Designing a Minibinder Against Pyrroloquinoline Quinone Biosynthesis Protein D

The target was pyrroloquinoline quinone biosynthesis protein D from Hyphomicrobiales.

Target sequence: METSAKPRLPRGVKLRHDDVRQRWTLLAPERIFEVDGTAAAVLQLCDGERDLGRIVAELAARYNAPPAMIEKDVVAMLGDLEAKRVLDL

Starting binder, the first incumbent: QDEEYKEIEKKIFTIIQYWLDEDKEGLKKALKEFKDMKMSDKGKEAKKDVLIMMTGDEDSPIFKKLLEAFEKGDSKALKKILKKYEIEKVQ

This is the structural model for those sequences.
Amino acid sequence: METSAKPRLPRGVKLRHDDVRQRWTLLAPERIFEVDGTAAAVLQLCDGERDLGRIVAELAARYNAPPAMIEKDVVAMLGDLEAKRVLDL
Amino acid sequence: QDEEYKEIEKKIFTIIQYWLDEDKEGLKKALKEFKDMKMSDKGKEAKKDVLIMMTGDEDSPIFKKLLEAFEKGDSKALKKILKKYEIEKVQ
């Protein structure tokens, strides 16, 4: 996955938080994803303006974690979601 | 306008949350309230837009069934449609 990519949720894919249930849900055509808090943090940064490097740096700072470890996890997650056509790179 | 779109989207997603929880009474009540909600013409378009998002295609028979279930407040029909959805986890 190229570091210059600017991930975004495509039209028709929505990430929502339910305050009552404290639950993140990603809704796509005929599919519903249950999203945990760390995955939601990644997807909230997928705004079509942040490239991968910026997303990784922001998450590494937030979680006080090695950027290489964050990058590995983010690349794996975003690659899976792109293959499922619920993320554009 | 944008506020009405956001309210309609939120109500539809809340109904989906009741379904995910298997909360039959919450689902029925929320769906009835949504059915009875007064909407402007733009609000009716927003409802259709959200339901098209859920099905990907306004010409699909799934969309027509989903729209009918929401408009009639038919919780049994809605659950039957949603049961066919793939539920996945993102971690």

All structures and binding effects described here were computed from models, and none has been tested in an experiment.

1. The first variant carried two mutations: F to L at position 13, in the binder's first helix, and M to A at position 53, in its third. The predicted effect was strongly negative, so the starting design remained the incumbent. L13 still rested on the target's R16 and L27, as F13 had. M53 had covered G12, K14 and L27, whereas A53 made only slight contact with G12, K14, A28 and P29. Binder Q17 also lost its hydrogen bonds to R23, including the one from its backbone. Alanine was probably too small to fill methionine's place, though the pair can't be separated here.

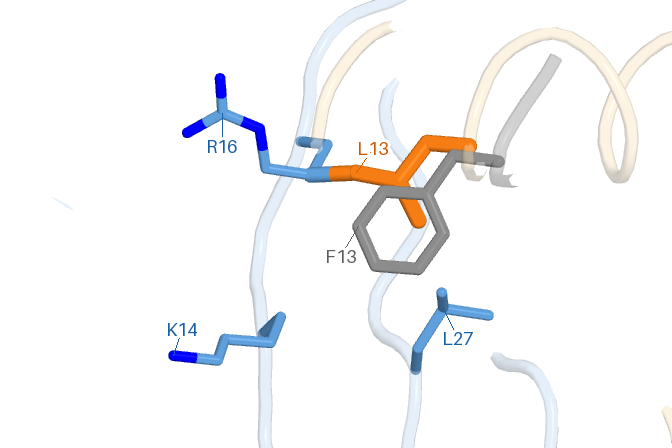
Close-up of F13L beside target residues K14, R16 and L27, with the old side chain in gray, the new one in orange and the target in blue. Throughout, dashed lines are the polar contacts of just the one model drawn; the description keeps to bonds found in a majority of the models.

2. Next came K to E at position 10, in helix 1, with E to M at position 88, in the binder's edge strand. Together they were predicted to be harmless, and the incumbent stayed. Position 10 made slight contact with the target's R16 before and after. E88 had formed a salt bridge with K84, which M88 could not. M88 still lay against F33 and K84, added R31, and kept the backbone hydrogen bonds with I32 and E34. The retained contacts may have made up for the lost charge pair.

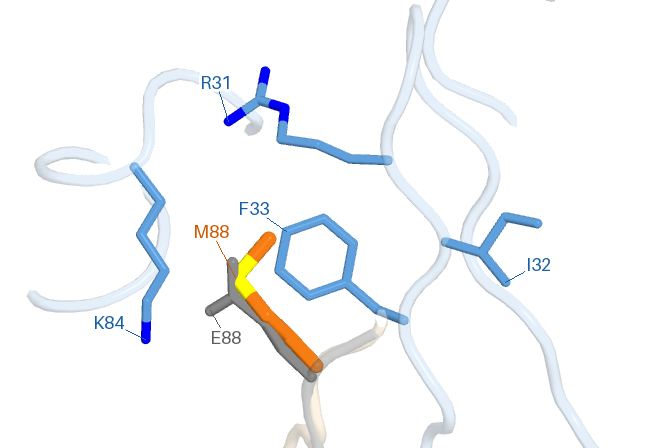
Close-up of E88M with target residues R31, I32, F33 and K84.

3. This variant paired I to V at position 87 with E to R at position 88, neighbors in the same strand. The predicted effect was neutral, and the incumbent was kept. V87 touched I32 and E34 as lightly as I87 had. R88 lost the salt bridge and side-chain contact with the target's K84, as expected when two positive charges face each other, but it still lay on F33. Its backbone hydrogen bonds with I32 and E34 also survived, which may be why the swap cost so little.

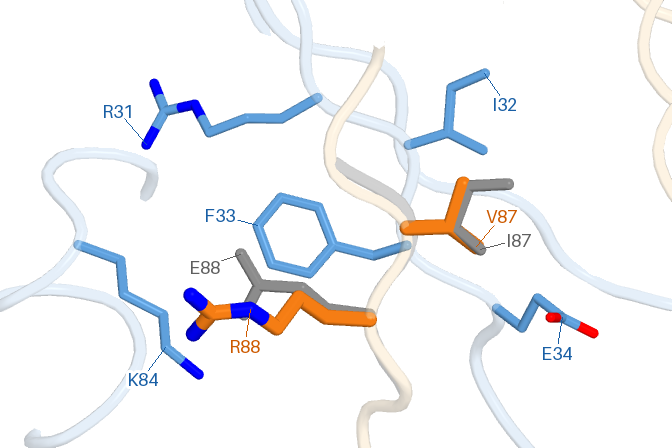
Close-up of I87V and E88R with target residues R31, I32, F33, E34 and K84.

4. Here a single mutation was tried: F to L at position 13, in helix 1. On its own it was predicted to be severely harmful, and the incumbent stood. F13 had rested on the target's R16 and L27. With L13 the binder could not be placed reliably on the target, so there were no new contacts to compare. Leucine is also nonpolar, and the old contacts alone don't explain so large a loss.

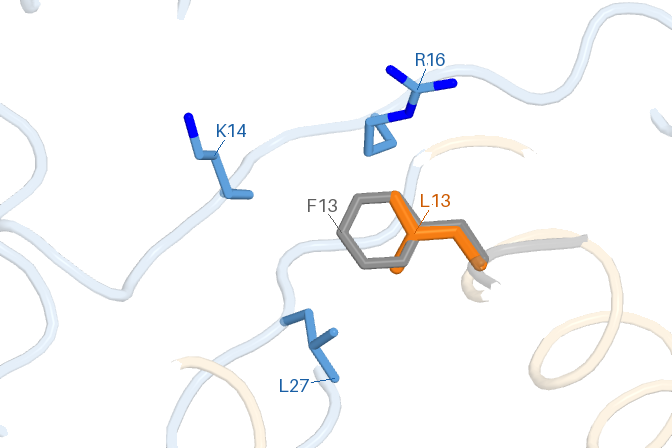
Close-up of F13L laid onto the earlier design's pose, with target residues K14, R16 and L27.

5. Two distant positions changed together: E to R at position 9, in helix 1, and E to W at position 86, in the edge strand. The predicted effect was strongly negative, leaving the incumbent in place. E9 had formed a salt bridge with the target's R16, and the backbone of E86 had shared hydrogen bonds with E30 and I32. The variant had no dependable placement from which to read its contacts. Arginine at position 9 would put a positive charge near R16, a likely source of repulsion, but the tryptophan may have contributed too.

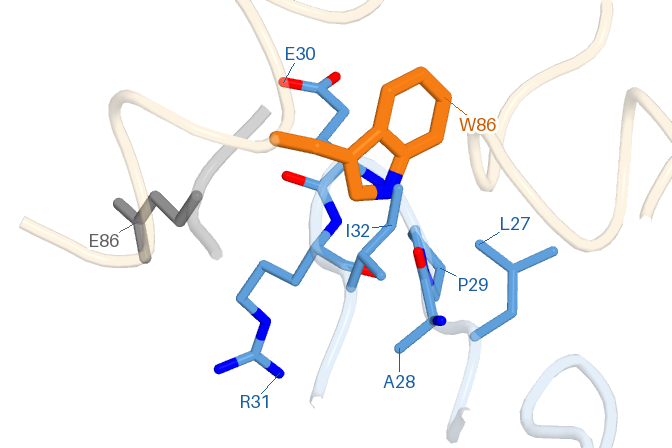
Close-up of E86W laid onto the earlier design's pose, with target residues L27, A28, P29, E30, R31 and I32.

6. The binder's tail was altered by V to N at position 90, in the strand, and Q to R at position 91, just beyond it. This pair was predicted to be harmful, so the incumbent did not change. V90 had sat among the target's F33, V35, A39, M77 and L81, with backbone hydrogen bonds to E34 and D36. N90 lost all of that except slight contact with E34 and V35. R91 gave up Q91's contact with D36 for faint touches on E34, V35, D80 and K84. Polar asparagine was probably a poor match for that largely nonpolar pocket.

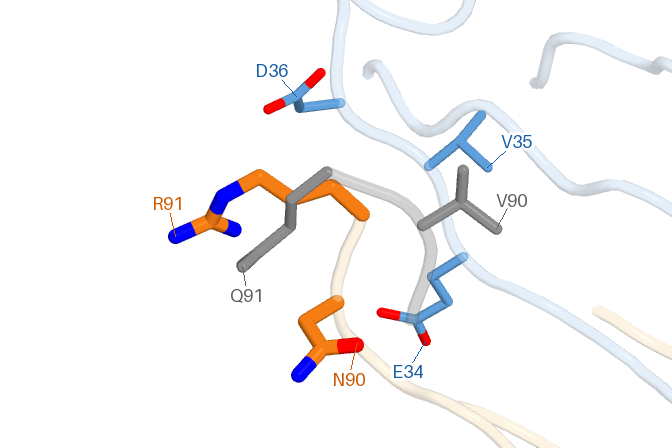
Close-up of V90N and Q91R, with the old binder laid onto the new pose and target residues E34, V35 and D36.

7. Another double variant joined F to L at position 13 with M to V at position 53. Its predicted effect was negative, and the incumbent held. L13 touched the target's R16 and T25 but no longer L27. V53 kept M53's contacts with K14 and L27 and lost the one with G12. Binder K10 gained a salt bridge with D19, and T14 gained a hydrogen bond to D18, while Q17 lost its hydrogen bonds to R23. With gains and losses mixed, the contacts don't show which change mattered most.

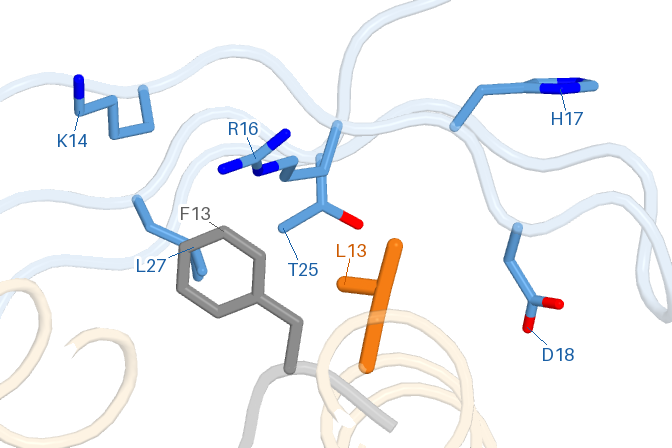
Close-up of F13L with target residues K14, R16, H17, D18, T25 and L27.

8. Position 13 was next changed alone, from F to I. This mutation was predicted to be harmless, and the incumbent was retained. I13 rested on the target's R16 and L27, just as F13 had. Nearby, Q17 lost its hydrogen bonds to R23 but packed against that residue instead, and T14 gained a hydrogen bond to D18 and contact with V20. An aromatic ring therefore seemed dispensable here. Leucine and isoleucine are the same size, so size alone cannot explain why they fared differently.

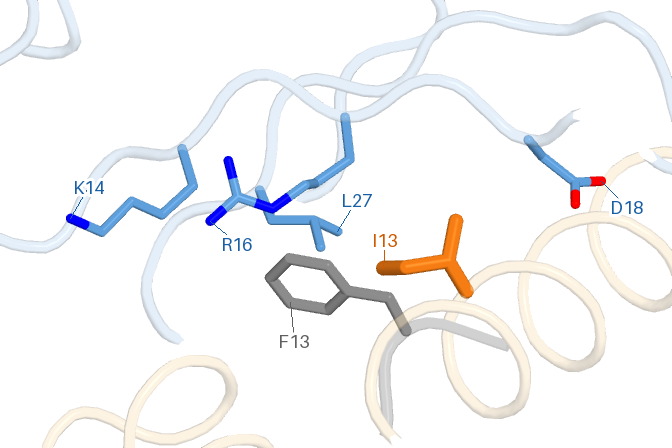
Close-up of F13I with target residues K14, R16, D18 and L27.

9. The next single mutation was Y to H at position 18, in helix 1. The predicted effect was positive, and this variant became the incumbent. Y18 had lain against the target's R21, while H18 formed a hydrogen bond to it. One cautious inference is that a side chain smaller than tyrosine suited this spot better.

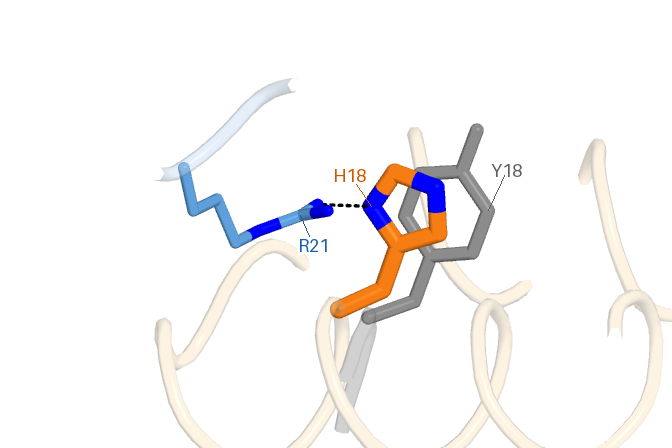
Close-up of Y18H with target residue R21.

10. Two helix 1 mutations were added to the new incumbent: E to M at position 9 and F to L at position 13. Together they were predicted to be severely harmful, and the incumbent with H18 stayed. E9 had formed salt bridges with the target's K14 and R16, but M9 only rested on R16. L13 kept contact with R16 and T25 while losing D18 and L27, and Q17 lost its backbone hydrogen bond to R23. Uncharged methionine cannot replace glutamate's salt bridges, a plausible part of the loss.

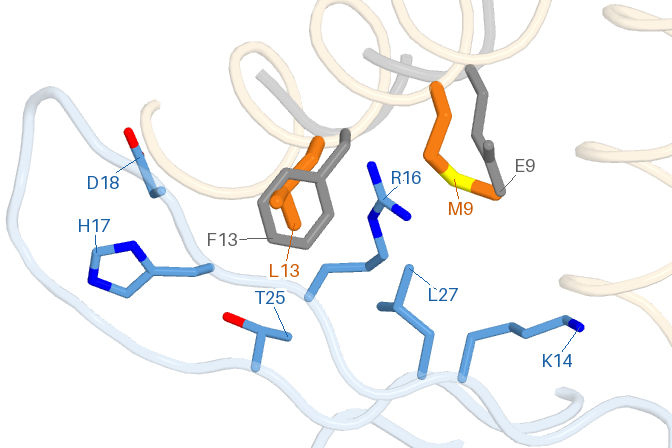
Close-up of E9M and F13L with target residues K14, R16, H17, D18, T25 and L27.

11. This variant combined E to D at position 9 with Y to L at position 85, in the loop before the edge strand. The predicted effect was strongly negative, and the incumbent was unchanged. D9 kept the salt bridge with the target's R16 but lost the one with K14. L85 still lay on E30 and I32, without Y85's contact with R31. Aspartate has the same charge as glutamate but is shorter, which may have cost it the second partner. The share owed to L85 is unknown.

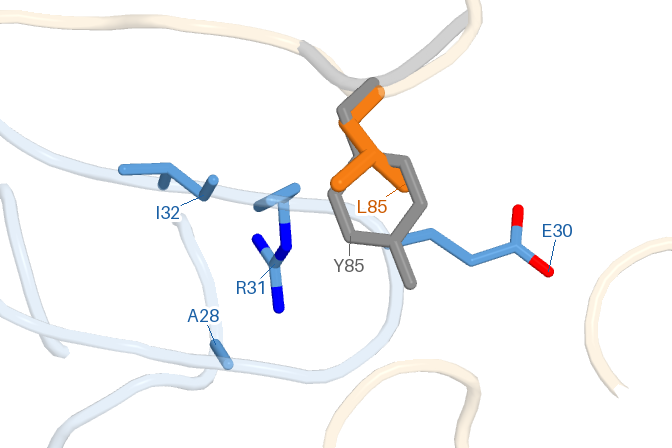
Close-up of Y85L with target residues A28, E30, R31 and I32.

12. Here Q to D at position 17, in helix 1, was paired with E to R at position 86, in the strand. The pair was predicted to be severely harmful, and the incumbent remained. Q17 had made hydrogen bonds to the target's R23 and T25. D17 formed salt bridges with R16 and R23 and kept its backbone hydrogen bond to R23, but its negative charge sat close to that of D18. E9 meanwhile lost its salt bridge with R16. R86 kept the backbone bonds with E30 and I32 and lay against R31. Unfavorable charge placement may have outweighed the new salt bridges.

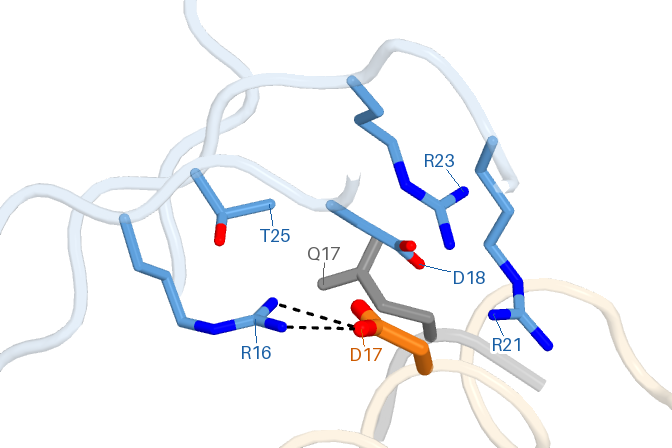
Close-up of Q17D with target residues R16, D18, R21, R23 and T25.

13. The next pair was M to V at position 53, in helix 3, and Y to F at position 85, in the loop. The predicted effect was positive, so this variant, still carrying H18, became the incumbent. V53 kept M53's contacts with the target's G12, K14 and L27 and added V13. F85 kept E30 and I32 but lost R31. F13 also shifted, gaining K14 and losing D18. Both new side chains are nonpolar, which probably suits surroundings that include L27 and I32, though neither mutation can be credited alone.

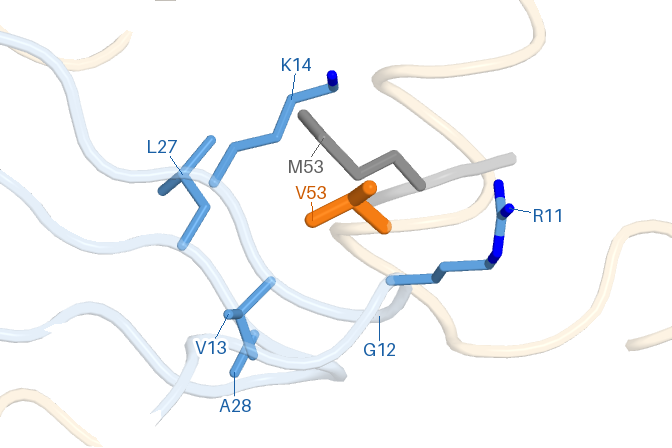
Close-up of M53V with target residues R11, G12, V13, K14, L27 and A28.

14. Two aromatic residues were then replaced together: F to Q at position 13 and F to N at position 85. This was predicted to be severely harmful, and the incumbent stayed. F13 had rested on the target's K14, R16 and L27, and F85 on E30 and I32. The variant's placement was too uncertain to yield contacts. Polar side chains were probably poor substitutes beside L27 and I32, but the two effects can't be told apart.

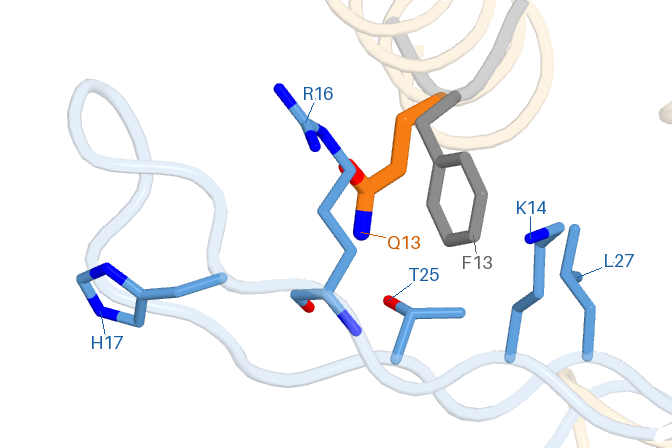
Close-up of F13Q laid onto the earlier design's pose, with target residues K14, R16, H17, T25 and L27.

15. A single mutation, E to D at position 86, came next in the edge strand. The predicted effect was neutral, and the incumbent was kept. Like E86, D86 shared backbone hydrogen bonds with the target's E30 and I32. Because the backbone makes those bonds, a slightly shorter side chain of the same charge would be expected to matter little.

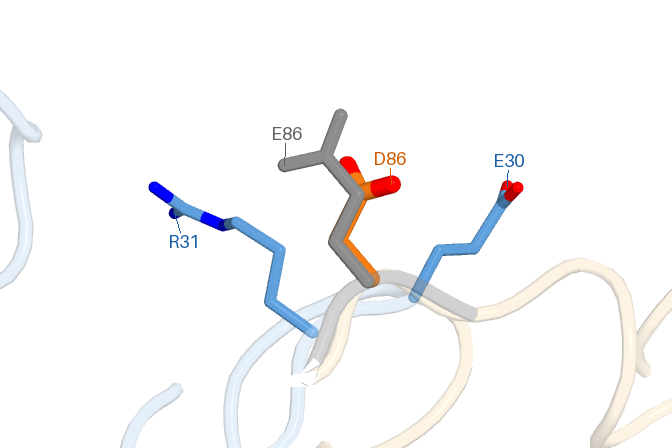
Close-up of E86D with target residues E30 and R31.

16. Position 18 was revisited with H to A. This mutation was predicted to be harmless, and H18 stayed in the incumbent. The hydrogen bond from H18 to the target's R21 disappeared, though A18 still lay against that residue. Q17 lost its hydrogen bonds to R23, while T14 gained one to D18 and new contact with V20 and R21. The histidine's hydrogen bond was apparently not essential, perhaps because the gains around T14 compensated.

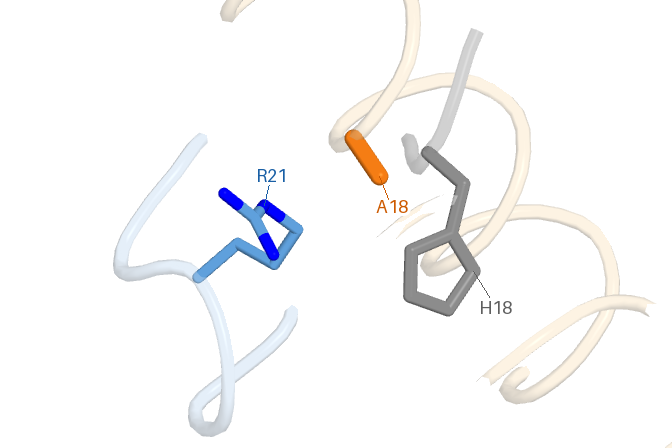
Close-up of H18A with target residue R21.

17. This double variant carried F to Y at position 13 and V to I at position 90. Its predicted effect was negative, and the incumbent stood. Y13 kept the target's R16 and L27 but lost K14. I90 kept F33, V35 and L81, along with the backbone hydrogen bonds to E34 and D36. It gained L26 but lost A39 and M77. Elsewhere, I16 lost contact with L27, and Q17 lost its hydrogen bond to T25. Isoleucine's extra bulk may have fitted the pocket less well, although tyrosine could equally be responsible.

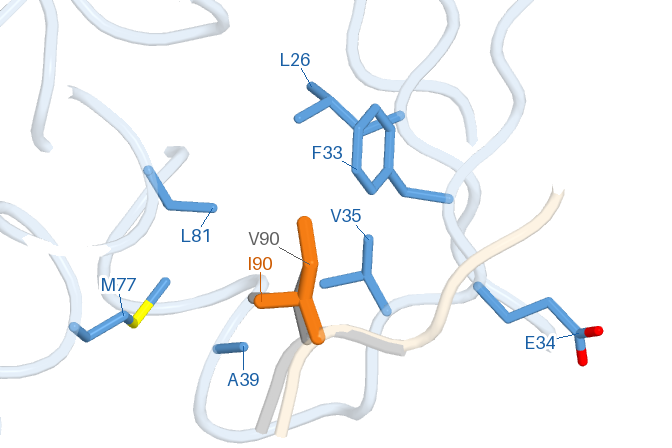
Close-up of V90I with target residues L26, F33, E34, V35, A39, M77 and L81.

18. The next pair was E to K at position 9 and F to L at position 85. Together they were predicted to be severely harmful, and the incumbent did not change. E9 had held salt bridges with the target's K14 and R16, and F85 had rested on E30 and I32. No trustworthy arrangement of this variant emerged, so its contacts are unknown. Lysine would set a positive charge near two others, and repulsion is a likely contributor.

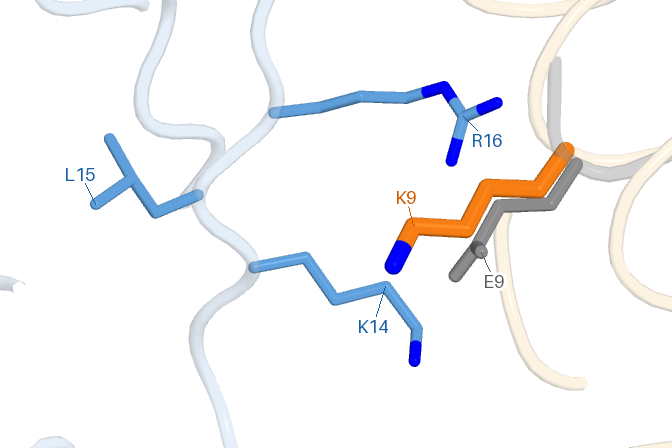
Close-up of E9K laid onto the earlier design's pose, with target residues K14, L15 and R16.

19. This variant joined T to M at position 55, in helix 3, with V to K at position 90, in the strand. The predicted effect was strongly negative, and the incumbent was retained. M55 gained backbone hydrogen bonding with the target's E30, where T55 had only brushed P29. K90 lost V90's nonpolar contacts and backbone bonds, keeping just a slight touch on E34. E9 also lost its salt bridge with K14. A charged lysine was probably ill-suited to the nonpolar pocket.

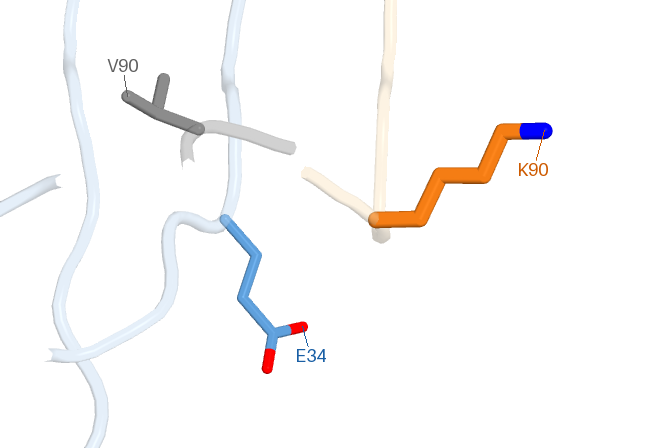
Close-up of V90K, with the old binder laid onto the new pose and target residue E34.

The overall best was the incumbent from variant 13, which differs from the start by Y18H, M53V and Y85F. It was predicted to be far better than the starting design.

Final design: QDEEYKEIEKKIFTIIQHWLDEDKEGLKKALKEFKDMKMSDKGKEAKKDVLIVMTGDEDSPIFKKLLEAFEKGDSKALKKILKKFEIEKVQ

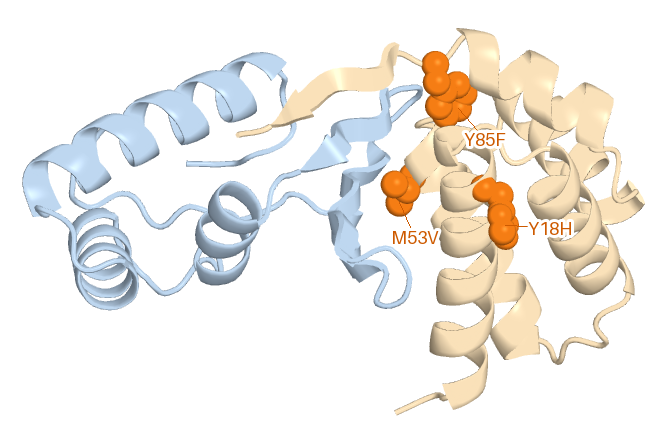
The whole final complex, with the target in pale blue, the binder in pale orange and the side chains that differ from the start as orange spheres.

What, then, does this target seem to want? Its K14, R16, R21 and R23 form a positively charged stretch, and the predictions favor negative charge opposite it. E9 pairs with K14 and R16, and D21, never varied, pairs with R21 and R23. Every replacement of E9, even by aspartate, fell in a strongly harmful pair, so glutamate is the safer choice, though its own effect was never isolated. More acid is not automatically better: Q17D also appeared in a strongly harmful pair.

Position 13 favors phenylalanine, with isoleucine a harmless alternative. Leucine is best avoided, since it was severely harmful alone. Glutamine and tyrosine appeared only in losing pairs. At position 18, histidine was favored over tyrosine, and alanine did about as well as histidine.

Near L27 and I32, the predictions favor compact, nonpolar V53 and aromatic F85, a combination supported only as a pair. V53 did not rescue F13L, and both leucine and asparagine at position 85 fell in strongly harmful pairs.

The edge strand asks for backbone hydrogen bonds with E30, I32, E34 and D36. Where the backbone does the work, side chains have some freedom: E86D was harmless alone, and methionine or arginine at position 88 was harmless alongside a second mutation. That freedom has limits, as tryptophan and arginine at position 86 both sat in strongly harmful pairs. Position 90 looks stricter. Its valine fits a pocket formed by F33, V35, A39, M77 and L81, and asparagine, isoleucine and lysine all appeared in harmful pairs. The predictions therefore favor keeping a small, nonpolar side chain there and avoiding polar or charged ones.